# Reshaping a minibinder against a UspA domain

The target, from a UspA domain-containing protein: MTILIGYLPAPEGEAALRAGFAEAALRTCDAVVVNSQRRGASGTPTEIDKDDIDRIVALGEEAGVAVTVLQPDHEDDVPGTLNDLAAEHDAQLIVIGLRKRSAIGKFILGSQAQRILLEAEVPVLTAKA

The starting minibinder, 63 residues long: SADDAFDFRLLADSDGRVRFYVEADAAEDYLALLREMERQLRNDPAQRRRVRRWIRALERRLA

Backbone model:
């Protein structure tokens, strides 16, 4: 049993890490952190660099959570990829972050996040940045 | 604690396929998000009905 965390190097990705590791610790399960960054305009994926991977693993260790970091090729279907990985890793929860709209303080739910909420085959936890 | 920041609300969907948790102090922000999502789903009545059930469940919690 695991918890799947959709990560990107932005405040909403960090919120997803914090919420996901806290939840994994409460459930006494492992965490799978997934690079959810979209492919660049040239089609080349953006990878989480080694220092960020080490930091993410260390954050999980501080919470007593074993962490696996995955960097899949999404092919522009992030929700489908997350469902496939959740099934593969027997995940009981998907964790994603919400971006804050800085000018008015409201949170926004981008099109990918909306699709994740509608298409997820396990419960979704949303975390505010 | 971090648990307080991720306080859950009742699941919005009885079929169990999608559940989401709402921070107690952010429920109005989530209502705004859900209402916008409902508006964008005008051409998908089944998903629009699901989102309306989530809205109603959250509204009942806030009442």
């Amino acid at each position: 049993m695991t918890i799947l965390i959709g990560y990107l190097p932005a405040p909403e990705g960090e919120a997803a890490l914090r919420a996901g590791f806290a939840e994994a610790a409460l459930r006494t399960c492992d965490a799978v952190v997934v690079n959810s960054q979209r492919r660049g305009a040239s089609g080349t994926p953006t990878e989480i660099d080694k220092d960020d991977i080490d930091r993410i693993v260390a954050l999980g260790e501080e919470a007593g959570v074993a962490v696996t970091v995955l960097q899949p090729d999404h092919e522009d279907d992030v929700p489908g990829t997350l469902n496939d990985l959740a099934a593969e890793h027997d995940a009981q929860l998907i964790v994603i972050g919400l971006r804050k709209r800085s000018a008015i303080g409201k949170f926004i739910l981008g099109s990918q996040a909306q699709r994740i909420l509608l298409e997820a085959e396990v419960p979704v936890l949303t975390a505010k940045a | 604690s971090a648990d307080d920041a991720f306080d859950f609300r009742l699941l919005a969907d009885s079929d169990g396929r999608v559940r989401f948790y709402v921070e107690a102090d952010a429920a109005e922000d989530y209502l705004a998000l859900l209402r916008e999502m409902e508006r964008q789903l005008r051409n998908d009545p089944a998903q629009r009905r699901r989102v309306r059930r989530w809205i109603r469940a959250l509204e009942r919690r806030l009442a």

The site combined a target strand, Val124 to Lys128, with a hydrophobic patch including Leu98, Phe107, Leu109, Leu117 and Leu118. Initially, the binder's second strand paired with target Val124 through the backbone of Arg19, while its first helix laid Tyr30, Leu33 and Met37 on the patch.

All structures and outcomes here are computed predictions, and real binding may differ.

## Leu11Ile, Arg19Thr, Leu33Met

The first mutant put isoleucine in place of Leu11, threonine in place of Arg19 and methionine in place of Leu33. Predicted binding was essentially unaffected. In a shifted pose, Thr19 kept the backbone bond but left target Pro123, while Met33 traded target Ile108 for Leu98. The starting design remained the parent sequence.

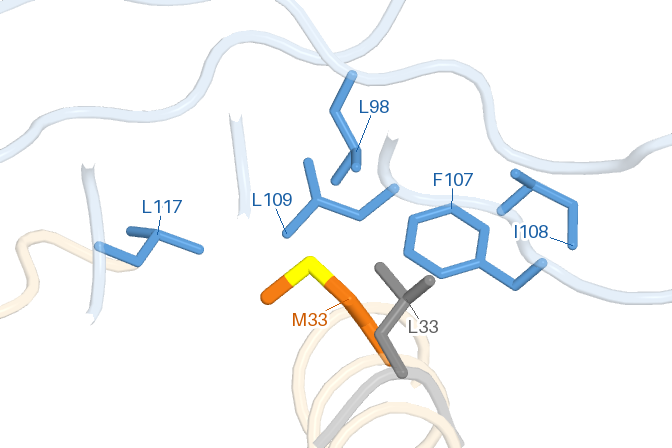
Leu33Met (old side chain gray, new orange) beside target Leu98, Phe107, Ile108, Leu109 and Leu117 (blue). Dashes in these pictures mark polar contacts in a single prediction; a bond that most other predictions lack is treated as absent in the text.

## Arg17Glu, Glu23Ile, Asp25Asn, Arg50His

With glutamate in place of Arg17, isoleucine for Glu23, asparagine for Asp25 and histidine for Arg50, the modelled binder looked weaker. No reliable pose emerged. Arg50 had hydrogen-bonded to target Leu118's backbone, which the shorter histidine might not reach.

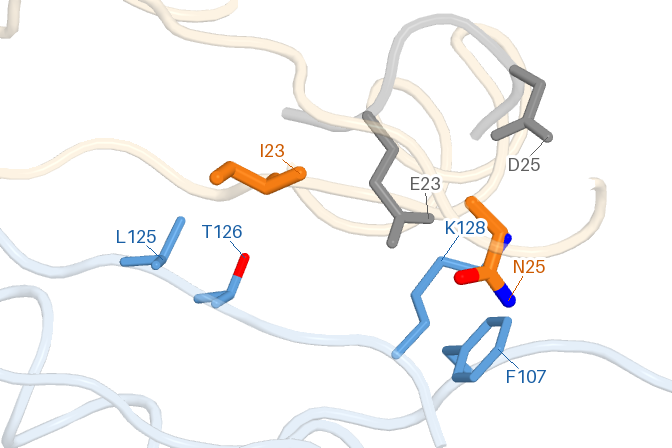
Glu23Ile and Asp25Asn, overlaid on the parent pose near target Phe107, Leu125, Thr126 and Lys128.

## Asp3Val, Phe6Ala, Arg50Phe

Valine in place of Asp3, alanine for Phe6 and phenylalanine for Arg50 neither helped nor hurt predicted binding. Position 50 lost its hydrogen bond, but the pose shifted and Val3 met target Glu23 and Leu125, perhaps compensating.

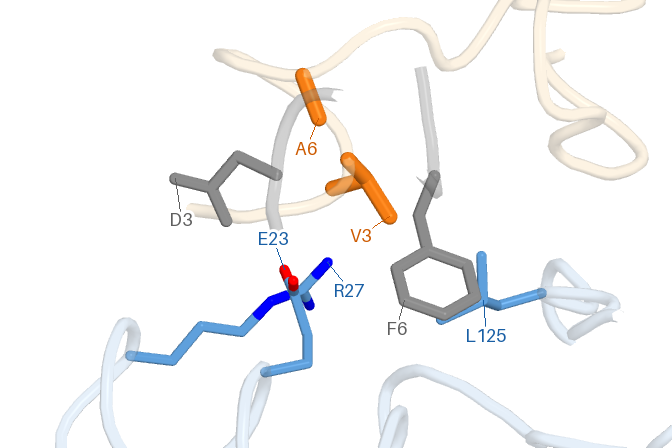
Asp3Val and Phe6Ala near target Glu23, Arg27 and Leu125, with the parent overlaid on the new pose.

## Tyr21Phe, Asp29Lys, Leu33Glu

With phenylalanine in place of Tyr21, lysine for Asp29 and glutamate for Leu33, predicted affinity fell sharply. The binder could not be placed confidently. Lys29 probably repelled target Lys128, Asp29's salt-bridge partner, while Glu33 would have brought charge into the hydrophobic patch.

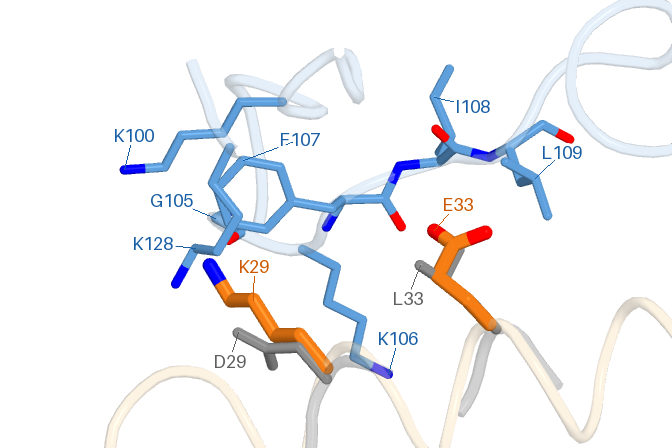
Leu33Glu and Asp29Lys, overlaid on the parent pose near target Lys100, Phe107, Leu109 and Lys128.

## Asp3Phe, Arg19Trp, Arg50Leu

A mutant with phenylalanine in place of Asp3, tryptophan for Arg19 and leucine for Arg50 was predicted to associate about as readily as the parent sequence. Trp19 preserved arginine's contacts despite a shifted pose. Phe3 reached target Leu125, possibly offsetting the hydrogen bonds lost at binder positions 30 and 50.

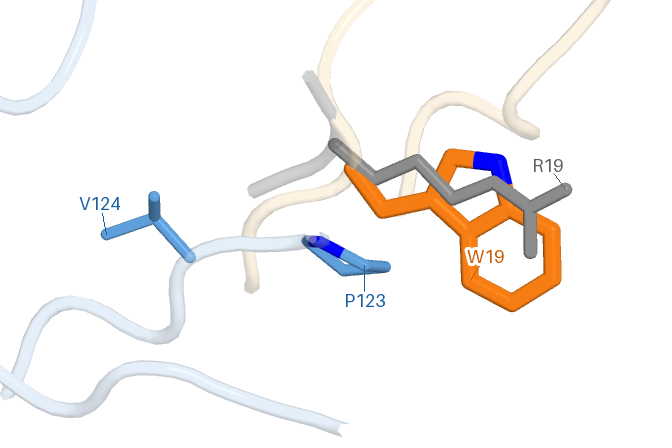
Arg19Trp beside target Pro123 and Val124.

## Asp3Gly, Arg19Lys, Met37Gln

Next came glycine in place of Asp3, lysine for Arg19 and glutamine for Met37. Predicted binding was diminished, and the pose uncertain. Met37 had rested against target Gln114 and Leu118, and polar glutamine may be a poor partner for that leucine.

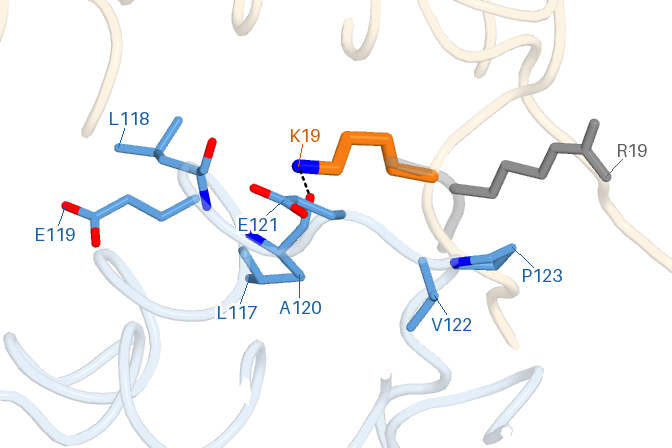
Arg19Lys beside target Leu117 through Pro123.

## Phe6Val, Asp25Asn

With valine in place of Phe6 and asparagine for Asp25, the modelled binder looked neither better nor worse. Neither the loop position nor the helix position engaged the target consistently, before or after.

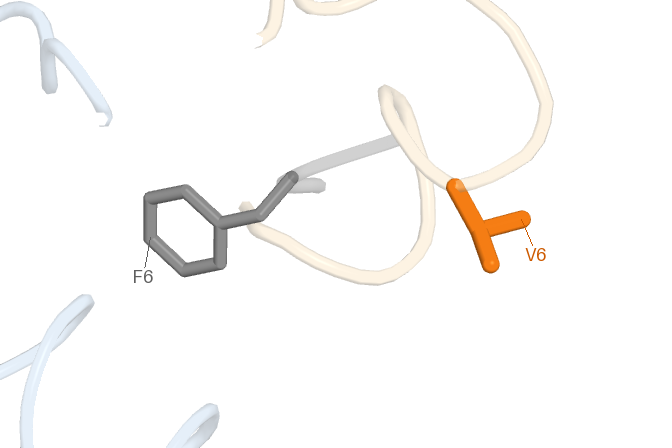
Phe6Val, with the parent overlaid on the new pose.

## Phe6Met, Ala12Leu

Methionine in place of Phe6 and leucine for Ala12 helped predicted binding, and this mutant became the parent sequence. The contacts do not explain why. Neither position held the target, and binder Asp29 and Tyr30 lost polar links to target Lys128 and Thr126.

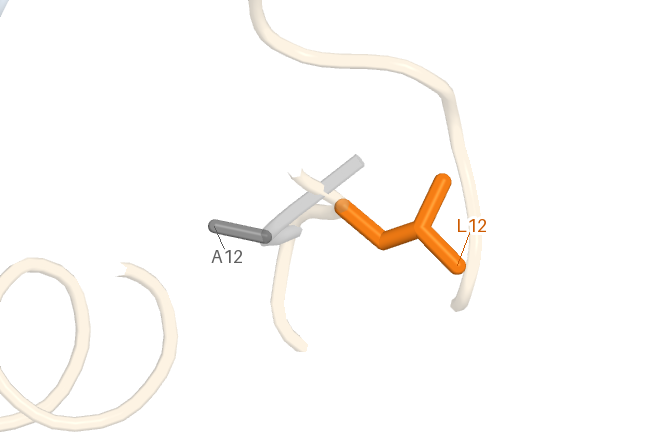
Ala12Leu, with no target residue close enough to draw.

## Phe8Trp, Arg19Thr, Ala27Gly, Arg61Leu

With tryptophan in place of Phe8, threonine for Arg19, glycine for Ala27 and leucine for Arg61, predicted affinity was preserved. As the pose shifted, position 8 moved from target Leu125 to Lys128 and position 19 disengaged. A new salt bridge from binder Asp29 to target Lys100 may have balanced the loss. The substitutions were not kept.

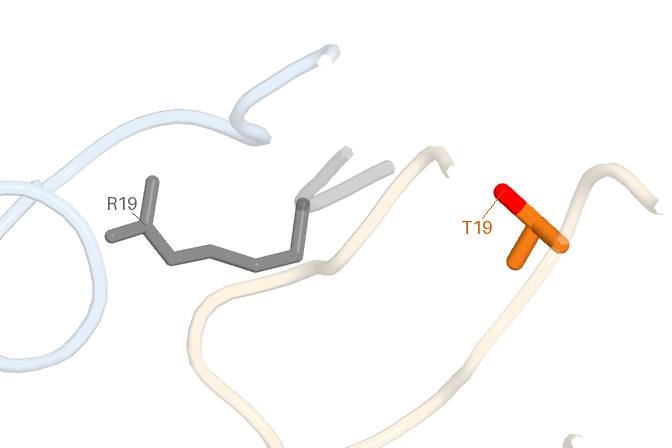
Arg19Thr, with the parent overlaid on the new pose.

## Arg9Trp, Leu11Ile, Ser14Pro, Leu33Met

This mutant carried tryptophan in place of Arg9, isoleucine for Leu11, proline for Ser14 and methionine for Leu33. Predicted binding was enhanced, making it the parent sequence.

Of these, only flexible Met33 steadily touched the target, exchanging Ile108 for Leu117 there. Binder Asp29 also gained a salt bridge to target Lys100. Ile11 and Met33 had appeared in the neutral first mutant, so any benefit from them seemed to depend on context.

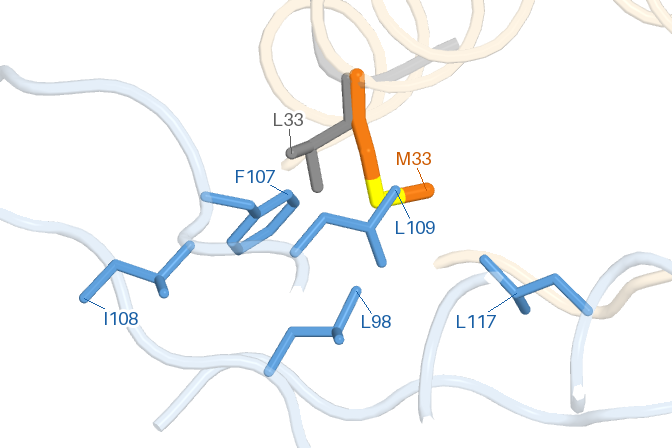
Leu33Met among target Leu98, Phe107, Ile108, Leu109 and Leu117.

## Phe8Ser, Val18Ile, Phe20Pro, Gln40Glu

With serine in place of Phe8, isoleucine for Val18, proline for Phe20 and glutamate for Gln40, the modelled binder looked far weaker. Phe8's packing against target Leu125 disappeared, as did Phe20's against target Leu117 and Val124. Proline, lacking a backbone NH, may also have disrupted the second strand. The shifted pose did gain backbone bonds to target Thr126 and Lys128, apparently too little to compensate.

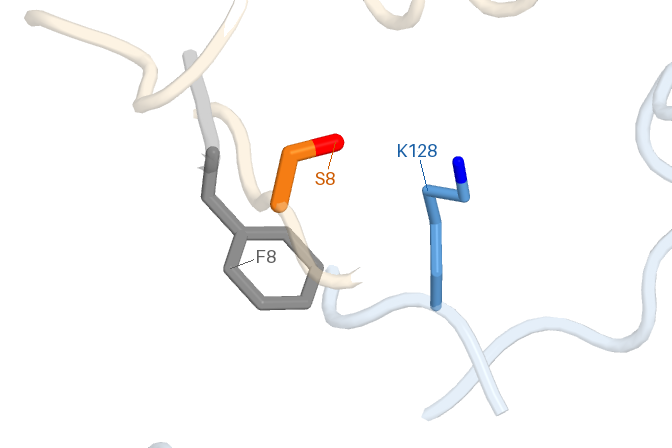
Phe8Ser near target Lys128, with the parent overlaid on the new pose.

## Asp3Pro, Phe8Ser, Asp29Glu

Proline in place of Asp3, serine for Phe8 and glutamate for Asp29 hurt predicted binding. The binder moved, small Ser8 only grazed target Ala127 and Lys128, and position 29 lost its salt bridge to target Lys100.

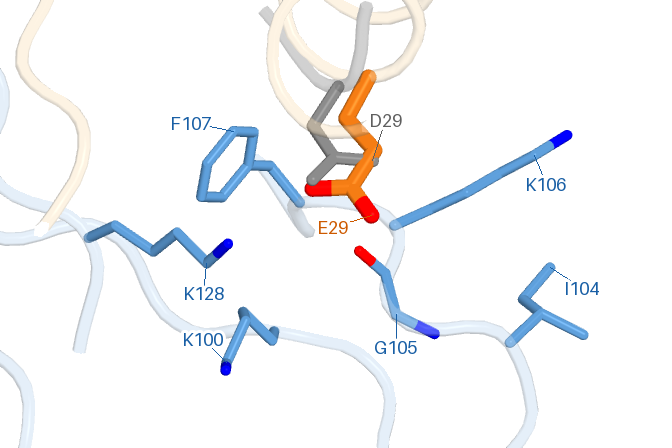
Asp29Glu near target Lys100, Gly105, Phe107 and Lys128.

## Val18Ile, Arg19Pro, Phe20Ile, Asp29Glu

With isoleucine in place of both Val18 and Phe20, proline for Arg19 and glutamate for Asp29, predicted affinity slipped. Glu29 kept the bridge to target Lys100, but positions 19 and 20 let go as the pose shifted. Proline probably could not sustain the backbone pairing with target Val124.

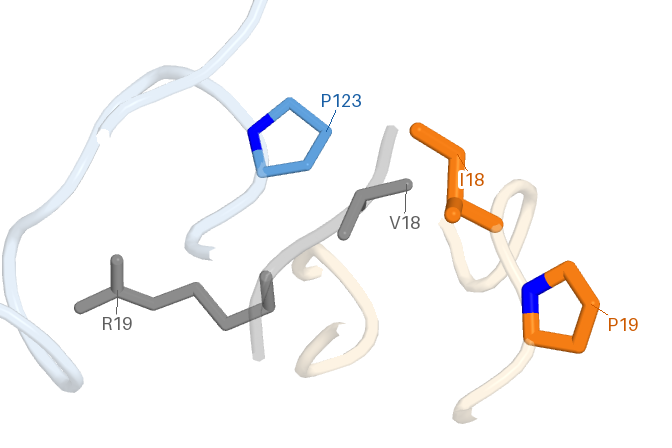
Arg19Pro and Val18Ile near target Pro123, with the parent overlaid on the new pose.

## Phe8Ser, Asp29Glu

The mutant with serine in place of Phe8 and glutamate for Asp29 was predicted to associate less readily. Glu29 bridged target Lys100 and Lys128, so the likelier culprit was the lost aromatic packing against target Leu125.

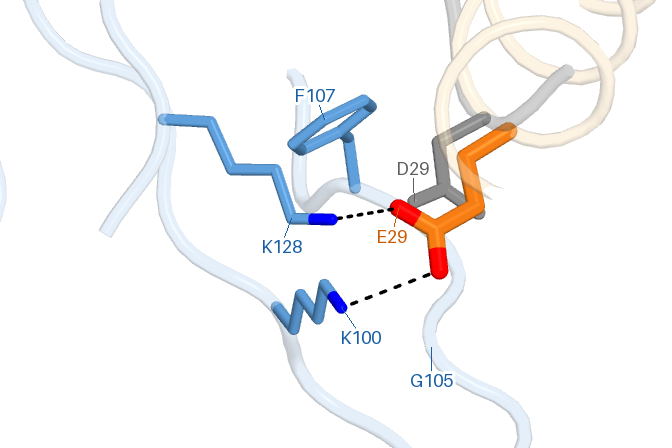
Asp29Glu beside target Lys100, Gly105, Phe107 and Lys128.

## Val22Leu, Glu23Asp, Asp29Glu

Here the binder took leucine in place of Val22, aspartate for Glu23 and glutamate for Asp29. Predicted binding was greatly enhanced, and this became the parent sequence.

Loop positions 22 and 23 released the target strand, while Glu29, longer than aspartate, reached target Lys128 as well as Lys100. The pose shifted, leaving the binder's first strand paired with target Val124 and Thr126. Binder Phe8 formed a backbone bond with target Lys128, and binder Asp7 a salt bridge with target Arg18. Since Glu29 had also appeared in weaker mutants, the gain probably depended on the combination.

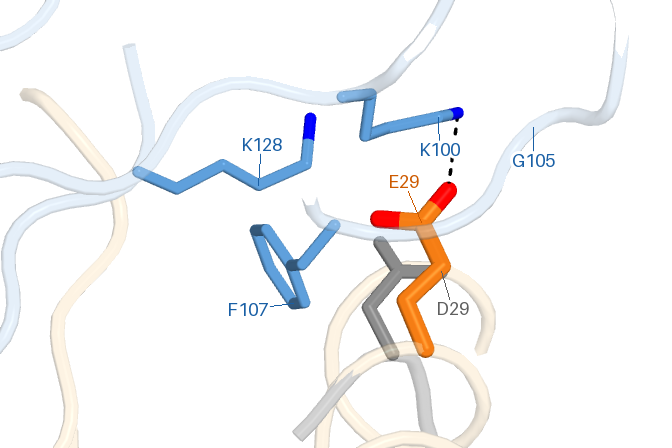
Asp29Glu with target Lys100, Gly105, Phe107 and Lys128.

## Asp7Arg, Phe8Ser

With arginine in place of Asp7 and serine for Phe8, the modelled binder looked weaker. The charge reversal removed the salt bridge to target Arg18, and Ser8 merely brushed target Lys128, where phenylalanine had both packed and hydrogen-bonded.

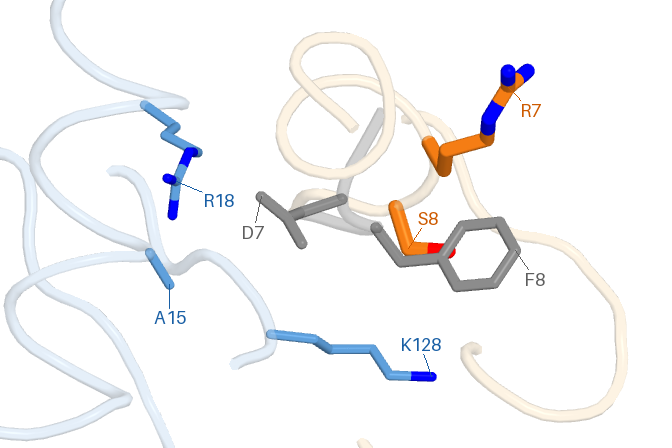
Phe8Ser and Asp7Arg near target Ala15, Arg18 and Lys128.

## Leu12Phe, Met37Gly

Phenylalanine in place of Leu12 and glycine for Met37 badly hurt predicted binding. Phe12 retained leucine's contacts, which points to glycine as the problem. It gave up methionine's packing against target Leu109, Leu117 and Leu118, and may have loosened the helix.

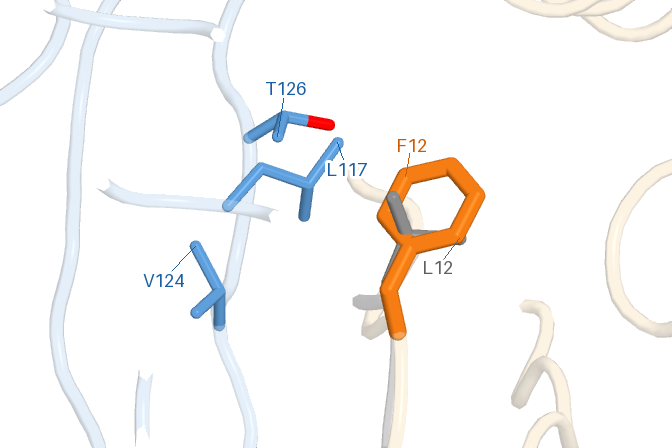
Leu12Phe beside target Leu117, Val124 and Thr126.

## Pro14Asp, Leu41Ala, Arg50Glu

With aspartate in place of Pro14, alanine for Leu41 and glutamate for Arg50, predicted affinity dropped steeply. No dependable pose was found. Asp14 might repel target Glu121, which proline had rested against. At target Leu118, alanine would offer less packing, and glutamate could not donate arginine's hydrogen bond.

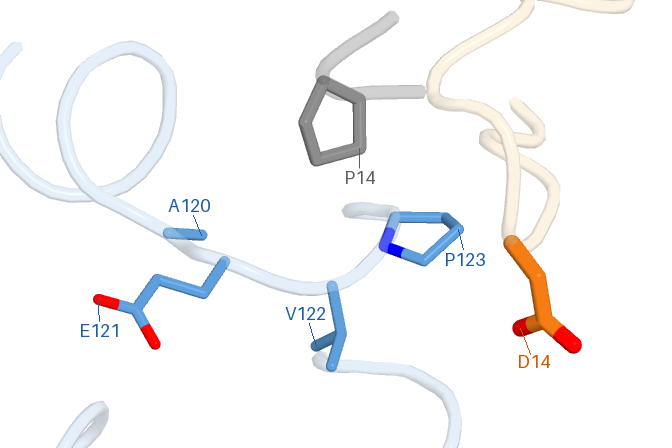
Pro14Asp, overlaid on the parent pose near target Ala120 through Pro123.

## Phe8Trp, Gln40Asn, Leu41Tyr, Gln47Tyr

A mutant with tryptophan in place of Phe8, asparagine for Gln40 and tyrosine for both Leu41 and Gln47 was predicted to associate far less readily. Trp8 added contacts with target Leu98 and Phe107, and Tyr47 with target Glu119, but binder Glu29 lost its bridge to target Lys128. The larger rings may have disturbed the fit.

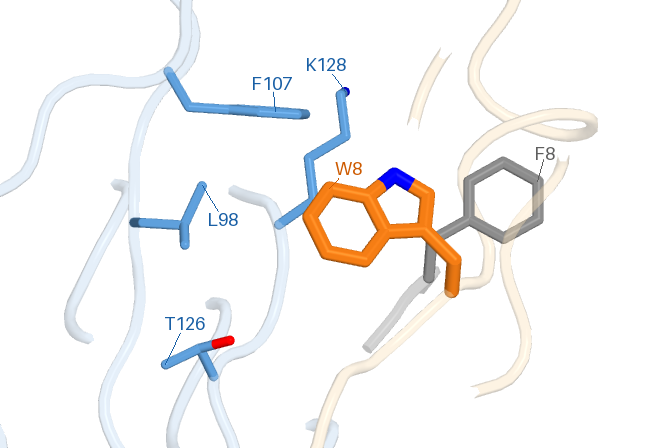
Phe8Trp among target Leu98, Phe107, Thr126 and Lys128.

## What this target wants

The best design, predicted to bind far better than the start, combined Met6 and Leu12, then Trp9, Ile11, Pro14 and Met33, then Leu22, Asp23 and Glu29.

Its sequence: SADDAMDFWLILDPDGRVRFYLDADAAEEYLAMLREMERQLRNDPAQRRRVRRWIRALERRLA

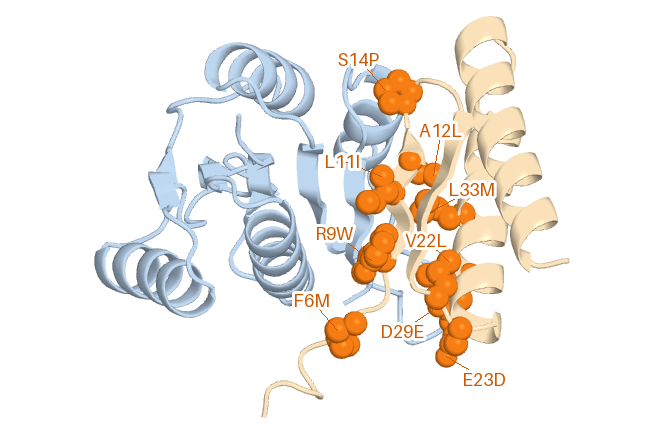
The final complex, with the target pale blue, the binder pale orange and substituted side chains as orange spheres.

The predictions favored a binder strand that paired with the target's, using the backbones of Phe8, Leu10 and Leu12 to meet target Lys128, Thr126 and Val124. Hydrophobic side chains accompanied it, with binder Trp9 and Ile11 against target Leu125, and Pro14 against target Pro123.

They also favored covering the hydrophobic patch with aromatic Tyr30 and nonpolar Met33, Met37 and Leu41. Around it, acidic binder residues at 7 and 29 met target Arg18, Lys100 and Lys128, and binder Arg50 donated a hydrogen bond to the target backbone.

Substitutions came in groups, so individual blame remains an inference. Still, the predictions argued against serine at binder position 8, proline in the second strand, positive charge at 7 or 29, acid at 14 or 33, glycine or a polar residue at 37, and adding several large rings to an interface that already fitted.